Student: The target is the type IV secretion system putative lipoprotein VirB7 from Flavobacterium.

Target sequence: MKKILLLFTALFILSSCNMEPDEAPQYNVEFLPADWVIFPQWVEPGHTYEVRVGFTKPNGCYLFDHFVSEKDGNAVVIAIQTMVRLEGECRNYEKENQDEQSFTFSCDESYALANDIYTFKFFTGYDVEGNKTYEQIVIPVKK

Starting minibinder: SEEERAIIQAIGSEFARLFFRLRRGAKSEEEFDAIFALALALYVEELRRNGVSEEEIEEAAELLRRNRANLIGRRR

Predicted starting complex, target first:
């Protein structure tokens, strides 16, 4: 009786050790350069706008995650964060895979009282010296 | 008019995409100025082709000219 109970306990432990994990697939984080940006030529207080960003996924392991933003003085710096699957093989496309993602942006009325522009800087890759490059976009506020 | 503003926004957004792409290749202020002048001319002509009044075209063009200096700052 006790040996049979210990056997069942051991089987439970082995089963628990062997259970299929629910963990997500392993990914690296990689930032991709923006190829183009579609943005409004001006913004008006109290209105919301869509900003569309194009980029190239090097292969089928790249999945768009989200836009990362951070402040740089009066500018907002934007970068495209992707999750890159860690499997050994990634499908290659006959040509580079083009993707488009967007975010919304609202022209805050209080900000518009004190400011005439919004400034965005989009990460665009690296120069020949390995320094990060950015493209600045200035959007005027039409009051 | 609101219709003209919508046309200007749509066309301007497409030319902004073109300009963004072309600007990445400019190596000097002279190249940037040439790219800007071409993009502005194409923008104005497309606005005119879509029936935007000359008054609104000039306002849109002036807005881009005013912002040119800010675009040059990205090269630093």
């Amino acid at each position: 009786m006790k040996k049979i109970l210990l056997l069942f306990t051991a089987l439970f432990i082995l089963s628990s050790c062997n259970m299929e994990p629910d963990e997500a697939p392993q990914y690296n984080v990689e930032f991709l350069p923006a190829d183009w940006v579609i943005f409004p030529q001006w913004v008006e207080p109290g209105h919301t706008y869509e900003v569309r960003v194009g980029f190239t996924k090097p292969n089928g392991c790249y999945l768009f995650d989200h836009f990362v933003s951070e402040k740089d003085g009066n500018a907002v710096v934007i970068a495209i964060q992707t999750m890159v699957r860690l499997e050994g093989e990634c499908r290659n496309y006959e040509k580079e895979n083009q993707d488009e993602q967007s975010f919304t942006f609202s022209c805050d009325e209080s900000y518009a009282l004190a400011n005439d522009i919004y400034t965005f800087k989009f990460f665009t890759g690296y120069d020949v010296e390995g320094n990060k490059t950015y493209e600045q976009i200035v959007i005027p506020v039409k009051k | 008019s609101e219709e003209e503003r919508a046309i200007i926004q749509a066309i301007g957004s497409e030319f902004a995409r073109l300009f963004f792409r072309l600007r990445r290749g400019a190596k000097s202020e002279e190249e940037f100025d040439a790219i800007f002048a071409l993009a502005l001319a194409l923008y104005v002509e497309e606005l005119r082709r879509n029936g935007v009044s000359e008054e609104e075209i000039e306002e849109a063009a002036e807005l881009l000219r005013r912002n040119r200096a800010n675009l040059i700052g990205r090269r630093r």

Tutor: Every structure and binding outcome here is a prediction, with no experimental measurement behind it.

Student: Would ordering Gln9Ser give me a better binder than I have now?

Tutor: No, a worse one is predicted. Gln9, on the binder's first helix, rests against target Pro40 and Trp42 and hydrogen-bonds to the backbone of target Gln41 and Trp42. Serine is probably too short to do the same, though this variant cannot be placed reliably on the target. The starting design remains the incumbent.

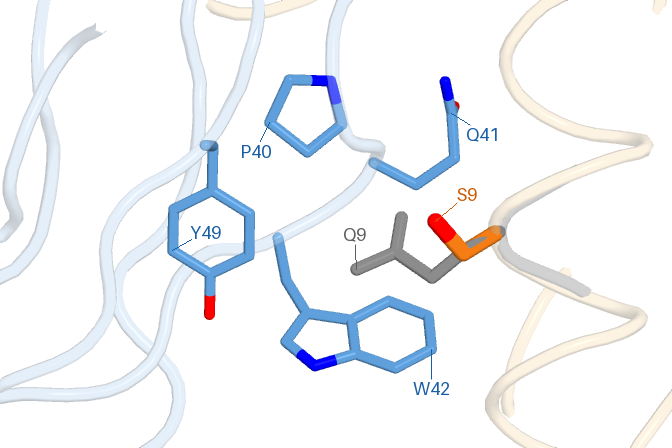
Gln9Ser laid onto the earlier pose, with the old side chain gray, the new one orange, and target Pro40, Gln41, Trp42 and Tyr49 blue. In every panel, a dashed line is a polar contact in that particular model; only those that persist from model to model count as bonds in the text.

Student: Quick sanity check on Phe20His: gain, loss, or wash?

Tutor: A large predicted gain. Phe20, on the first helix, touches a broad target patch including Trp36, Val37, Phe122 and Ile137. With histidine the binder shifts, and His20 lies against target Trp36 and Ile38. Binder Arg5 gains packing with target Glu44, binder Ala16 meets target Ile38, and binder Arg17 forms a salt bridge with target Glu100. The smaller, more polar ring may allow a better overall fit. This variant becomes the incumbent.

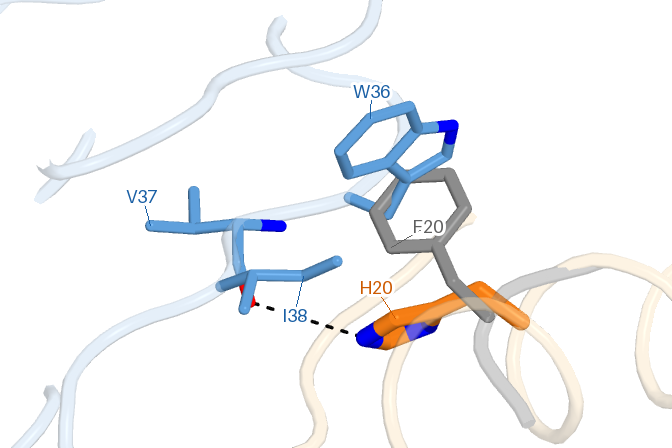
Phe20His beside target Trp36, Val37 and Ile38, with the old binder laid onto the new pose.

Student: Is Asn70His a gain or a loss for binding, in your view?

Tutor: A large loss, as modelled. Asn70, on the binder's third helix, touches target Ile137 and hydrogen-bonds to the backbone of target Val138. Histidine keeps the packing but loses the bond, perhaps because its ring cannot place a polar atom where the amide does. Binder Gln67's later contacts aside, see the neighbouring residue: binder Asn67 also loses its bond to the backbone of target Gln41.

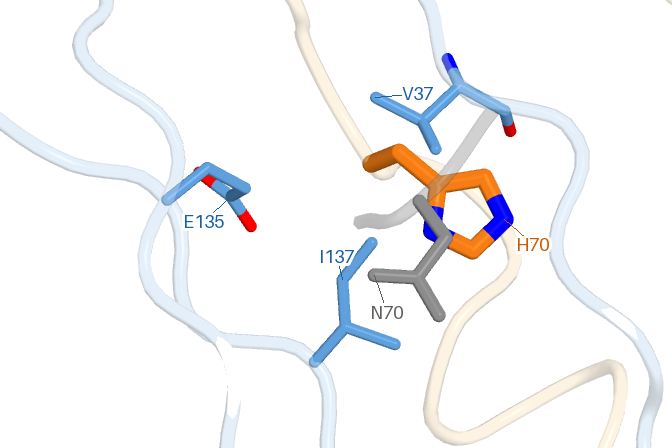
Asn70His near target Val37, Glu135 and Ile137, with the old binder laid onto the new pose.

Student: Does Ala16Gln/Asn67Gln favour binding or disfavour it?

Tutor: It is predicted to favour it. On the first helix, Gln16 keeps alanine's contact with target Ile38 and reaches target Phe39, both packing against it and bonding to its backbone. On the third, Gln67 keeps the backbone bond to target Gln41 and adds packing with that residue and Phe39. Binder Asn70 and Leu71 also close on Phe39. The extra reach seems useful, though this variant cannot divide the credit. Both substitutions enter the incumbent.

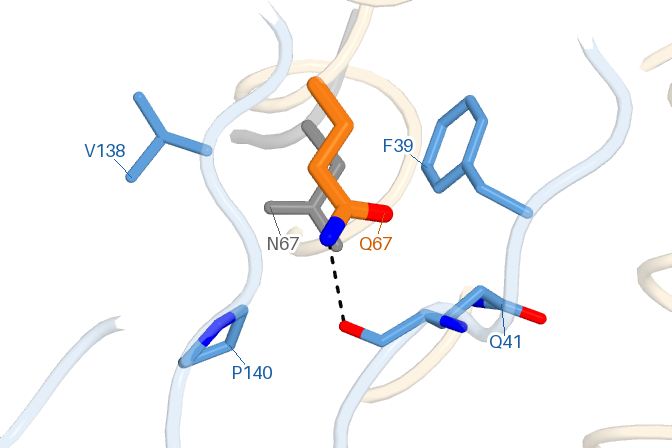
Asn67Gln with target Phe39, Gln41, Val138 and Pro140.

Student: Would Gln16Leu give me a better binder than the incumbent?

Tutor: No, the prediction is a far worse binder. Leucine still touches target Ile38 but loses both the packing and the backbone bond at target Phe39. Binder Gln9 also lets go of target Pro40 and Gln41, and new hydrogen bonds elsewhere do not compensate. Leucine offers bulk without a polar tip, which suggests that the amide matters. Gln16 stays.

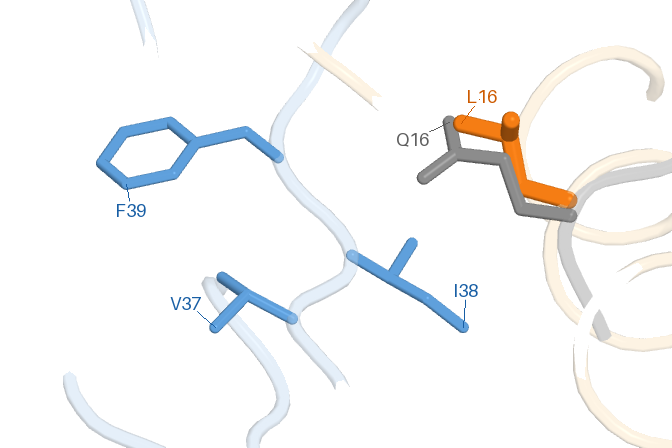
Gln16Leu beside target Val37, Ile38 and Phe39.

Student: Leu38Ala: gain, loss, or wash?

Tutor: A computed wash. Binder position 38 is on the second helix, and neither leucine nor alanine there makes lasting contact with the target. Trimming it seems tolerated, but the incumbent is unchanged.

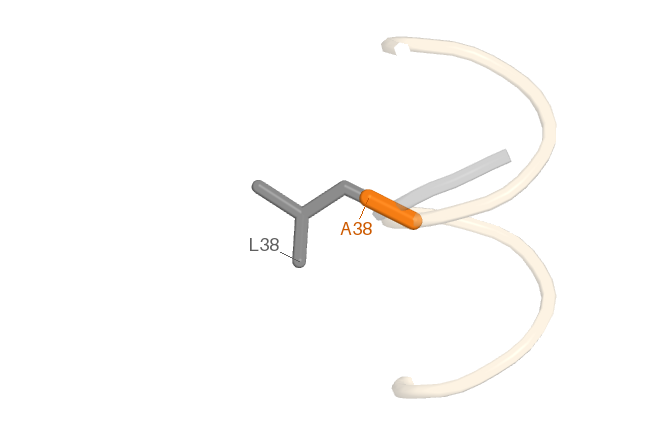
Leu38Ala, with no target residue close enough to draw.

Student: Do you see Arg49Glu as a gain or a loss?

Tutor: Seemingly neither; the prediction is a wash. This reverses a charge on the second helix, where neither side chain engages the target steadily. Binder Gln67 loses its packing with target Phe39, at no evident cost. The incumbent keeps Arg49.

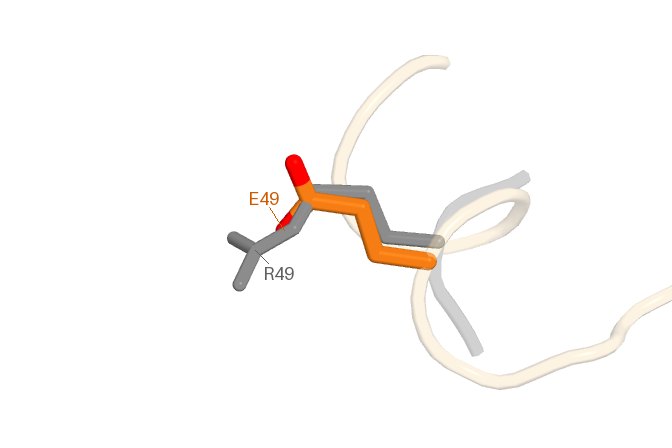
Arg49Glu, with no target residue in drawing range.

Student: Does Arg21Glu favour binding or disfavour it?

Tutor: Neither, by the prediction. Position 21 is on the first helix but has no persistent target partner in either form. Binder Arg17 loses its salt bridge with target Glu100 and also its closeness to the like-charged target Arg52, so a lost attraction and a lost repulsion may cancel. Arg21 stays.

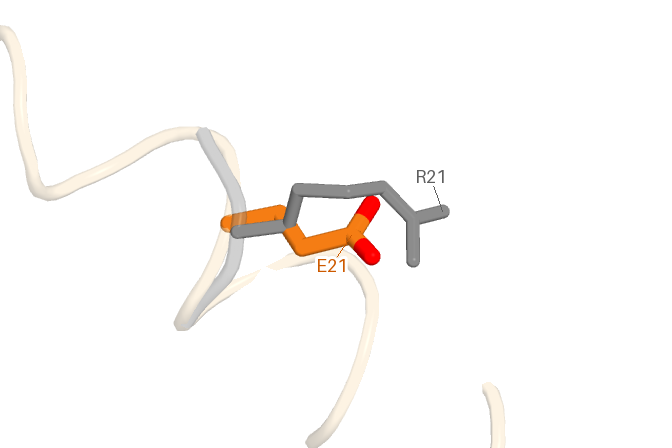
Arg21Glu, with no target residue near enough to show.

Student: Would ordering Ile8Met/Asn70Thr get me a better binder?

Tutor: No, a much worse one is expected. On the first helix, Met8 leans on target Trp42 as isoleucine does. Thr70, however, only grazes target Glu135 and Gln136, giving up asparagine's packing with target Phe39 and Ile137 and its backbone bond to Val138. That points to the short, branched threonine, although the substitutions are not tested separately. Neither is kept.

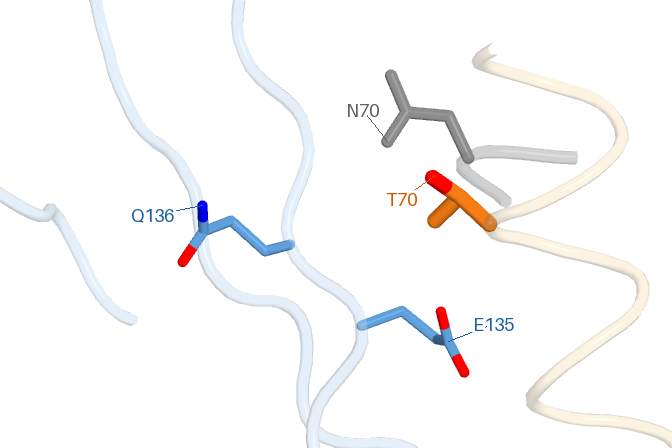
Asn70Thr near target Glu135 and Gln136, with the old binder laid onto the new pose.

Student: Quick check on Arg5Gln: gain, loss, or wash?

Tutor: A predicted wash. Arg5, early in the first helix, lies against target Trp42 and Glu44 and forms a salt bridge with the latter. Glutamine keeps the Trp42 contact and hydrogen-bonds to target Lys142 instead. The salt bridge therefore looks replaceable, though the incumbent retains Arg5.

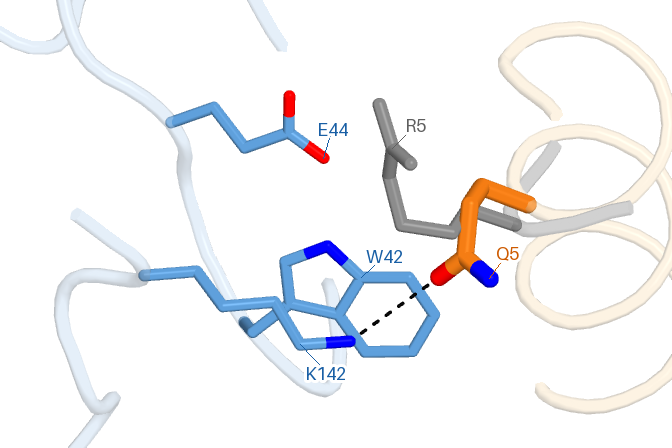
Arg5Gln with target Trp42, Glu44 and Lys142.

Student: In your view, is Leu64Ala a gain or a loss?

Tutor: A gain, as computed. Leu64, on the third helix, presses against target Gln41, whereas alanine hardly reaches it. The contacts alone do not explain the improvement. One possibility is that a smaller side chain eases crowding around Gln41, which other binder residues also engage. Ala64 joins the incumbent.

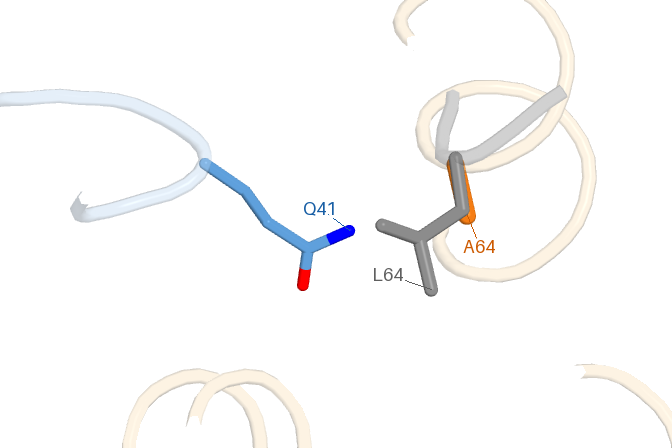
Leu64Ala beside target Gln41.

Student: Does Glu2Asp favour binding or disfavour it?

Tutor: Neither, it seems from the prediction. Glu2, at the start of the first helix, hydrogen-bonds to target His47. Aspartate has the same charge on a shorter arm and finds no regular partner, so that bond appears to contribute little. Glu2 stays.

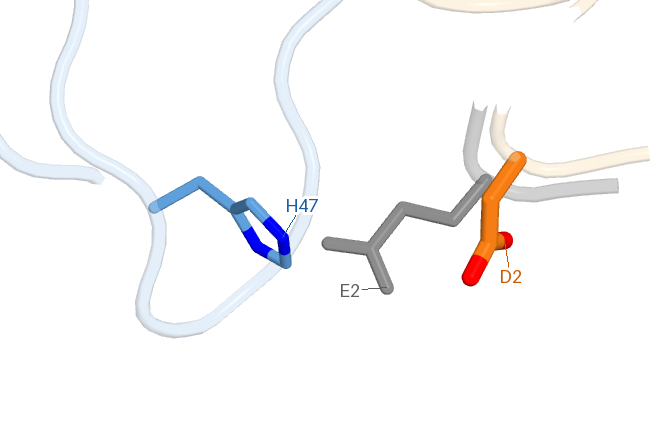
Glu2Asp near target His47.

Student: Would Tyr43Val give me a better binder than I have now?

Tutor: No, it is modelled as a worse binder. Tyr43 reaches from the second helix to hydrogen-bond with target Gln41, while valine, short and without a hydroxyl, loses touch with the target. Binder Leu71 also leaves target Phe39, and binder Arg74 loses its salt bridge with target Asp35. The tyrosine may thus help position the binder's tail as well, and it is retained.

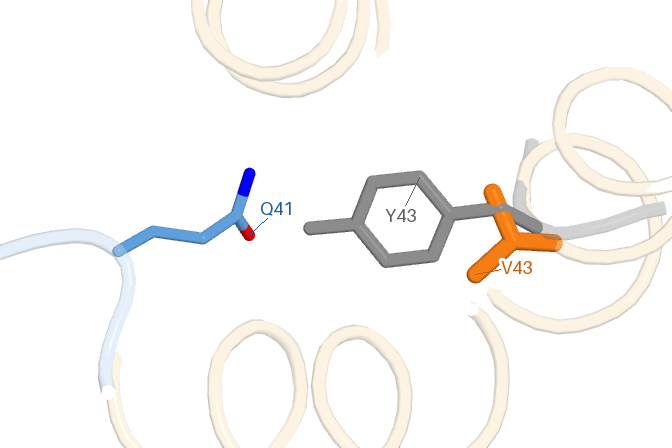
Tyr43Val near target Gln41.

Student: And His20Phe: gain, loss, or wash?

Tutor: A large predicted loss. In the incumbent, His20 sits against target Trp36 and hydrogen-bonds to the backbone of target Val37. Phenylalanine touches target Trp36, Val37 and Ile38, but its ring cannot make that bond. Binder Tyr43 loses its bond to target Gln41, binder Gln67 its packing there, and binder Ile72 its contact with target Phe122. Wider hydrophobic contact seems a poor exchange for the polar ring, so His20 stays.

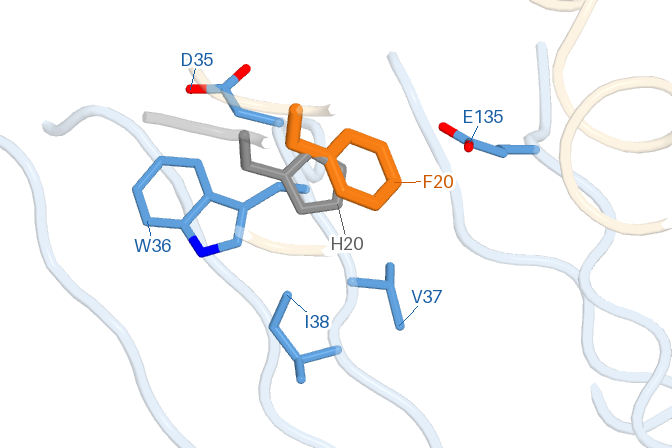
His20Phe with target Asp35, Trp36, Val37, Ile38 and Glu135.

Student: Is the Glu2Lys variant a gain or a loss for binding?

Tutor: Seemingly neither; a computed wash. Lysine drops the hydrogen bond to target His47 and settles on nothing else. With both shortening and charge reversal tolerated, binder position 2 looks permissive. The incumbent stands.

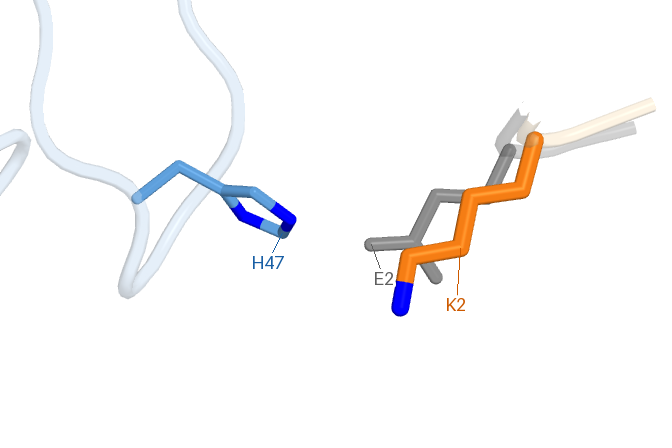
Glu2Lys near target His47.

Student: Does His20Met/Asn70Leu favour binding or disfavour it?

Tutor: It strongly disfavours it, in the prediction. Neither hydrophobic replacement holds on to the target, so the backbone bonds to target Val37 and Val138 vanish along with the surrounding packing. The binder shifts, gaining a salt bridge from its Glu59 to target Lys142 but losing, among other contacts, the bond from its Gln67 to target Gln41. The damage cannot be assigned to either substitution alone, and neither is carried forward.

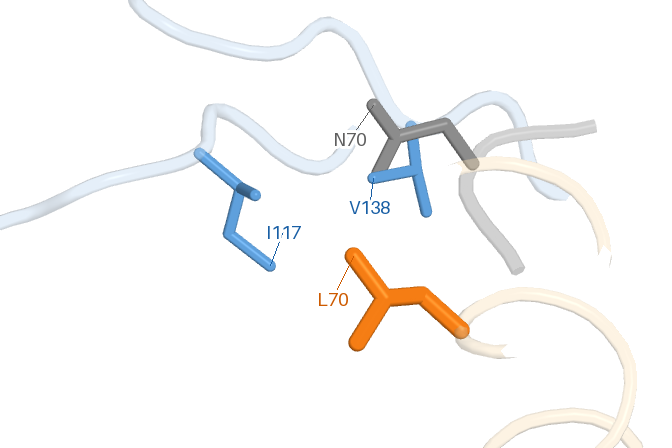
Asn70Leu near target Ile117 and Val138, with the old binder laid onto the new pose.

Student: Would ordering His20Ala give me a better binder?

Tutor: No, a far worse one is predicted. Alanine still touches target Trp36, but the backbone bond to target Val37 is gone. Binder Arg5 and Gln67 also lose packing with target Glu44 and Gln41, respectively. Since both small alanine and large phenylalanine fall well short, histidine's hydrogen bonding is a likelier explanation than size alone. His20 remains.

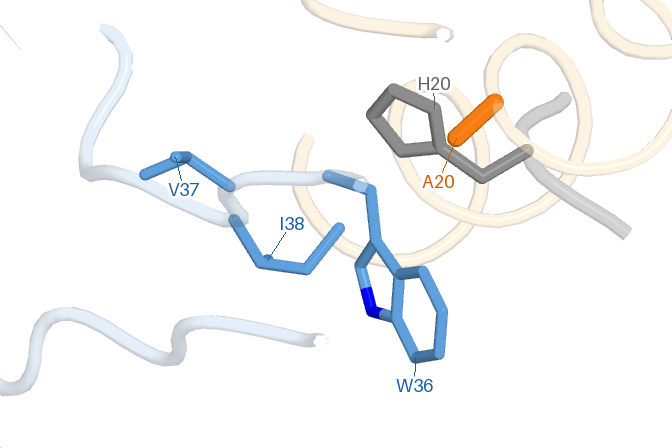
His20Ala beside target Trp36, Val37 and Ile38.

Student: Sanity check on Ile72Phe: gain, loss, or wash?

Tutor: A wash, as modelled. Ile72, in the loop after the third helix, nestles against target Val37, Phe122, Glu135 and Ile137. Phenylalanine leaves Phe122 but spreads onto target Ala34, Asp35, Trp36 and Thr124. This patch seems to accept either hydrophobic side chain without rewarding the wider footprint. The incumbent keeps Ile72.

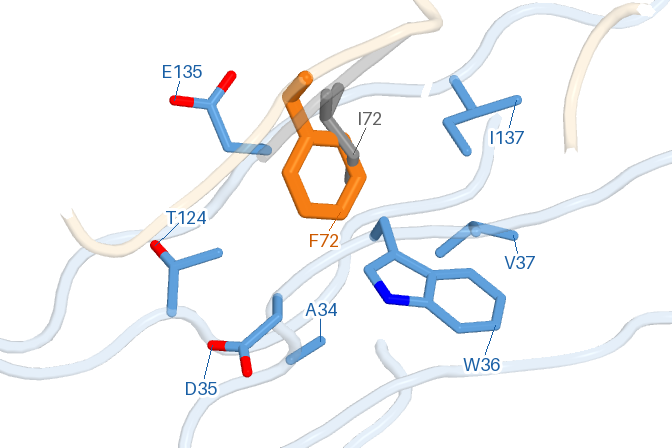
Ile72Phe with target Ala34, Asp35, Trp36, Val37, Thr124, Glu135 and Ile137.

Student: Would you call Asn70Asp a gain or a loss?

Tutor: A predicted loss. Aspartate has nearly asparagine's shape and keeps the packing with target Phe39 and Ile137 and a backbone bond to target Val138, so its own contacts do not explain the result. Elsewhere, binder Ile72 slips off target Ile137, while binder Tyr43 and Ala60 gain contacts with target Gln41. Partly burying a negative charge may be the cost. Asn70 stays.

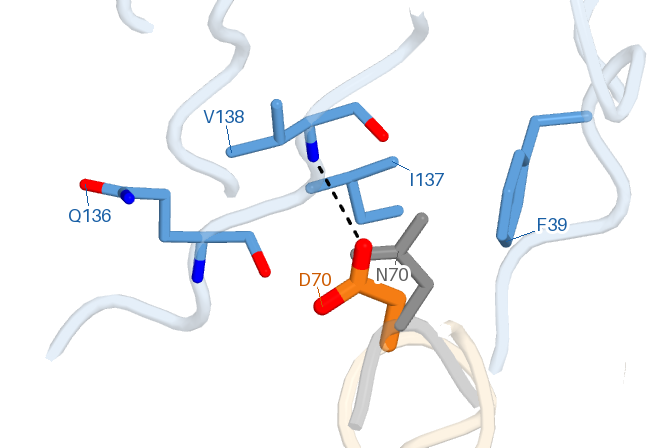
Asn70Asp with target Phe39, Gln136, Ile137 and Val138.

Student: Which design comes out best overall?

Tutor: The incumbent carrying Ala16Gln/Phe20His/Leu64Ala/Asn67Gln, which is predicted to bind far better than the starting design and has a confidently modelled interface.

Final sequence: SEEERAIIQAIGSEFQRLFHRLRRGAKSEEEFDAIFALALALYVEELRRNGVSEEEIEEAAELARRQRANLIGRRR

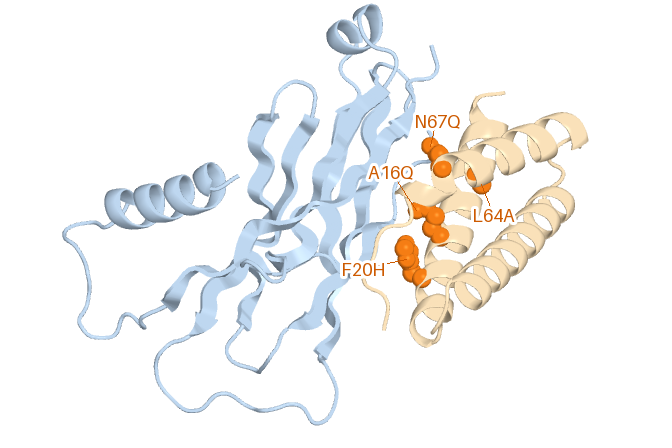
The whole final complex, with the target pale blue, the binder pale orange, and side chains that differ from the start as orange spheres.

Student: So what does this target want from a binder?

Tutor: The predictions favour neutral polar side chains that hydrogen-bond to the target's backbone while packing against its hydrophobic residues. On the binder's first helix, these are Gln9 for target Gln41 and Trp42, Gln16 for target Phe39, and His20 for target Val37. On the third, Asn70 bonds to target Val138, and Gln67 to target Gln41, though the benefit of Gln67 is never isolated.

They also favour binder Tyr43 reaching target Gln41, and a small residue at binder position 64. Isoleucine or phenylalanine serves at binder position 72, and binder positions 2, 5, 21, 38 and 49 tolerate the substitutions tried.

What they disfavour in the binder is shortening Gln9 or Tyr43, putting nonpolar side chains at 16 or 20, and replacing Asn70, even with aspartate. Against this target, a well-placed polar group is predicted to be worth more than extra hydrophobic bulk.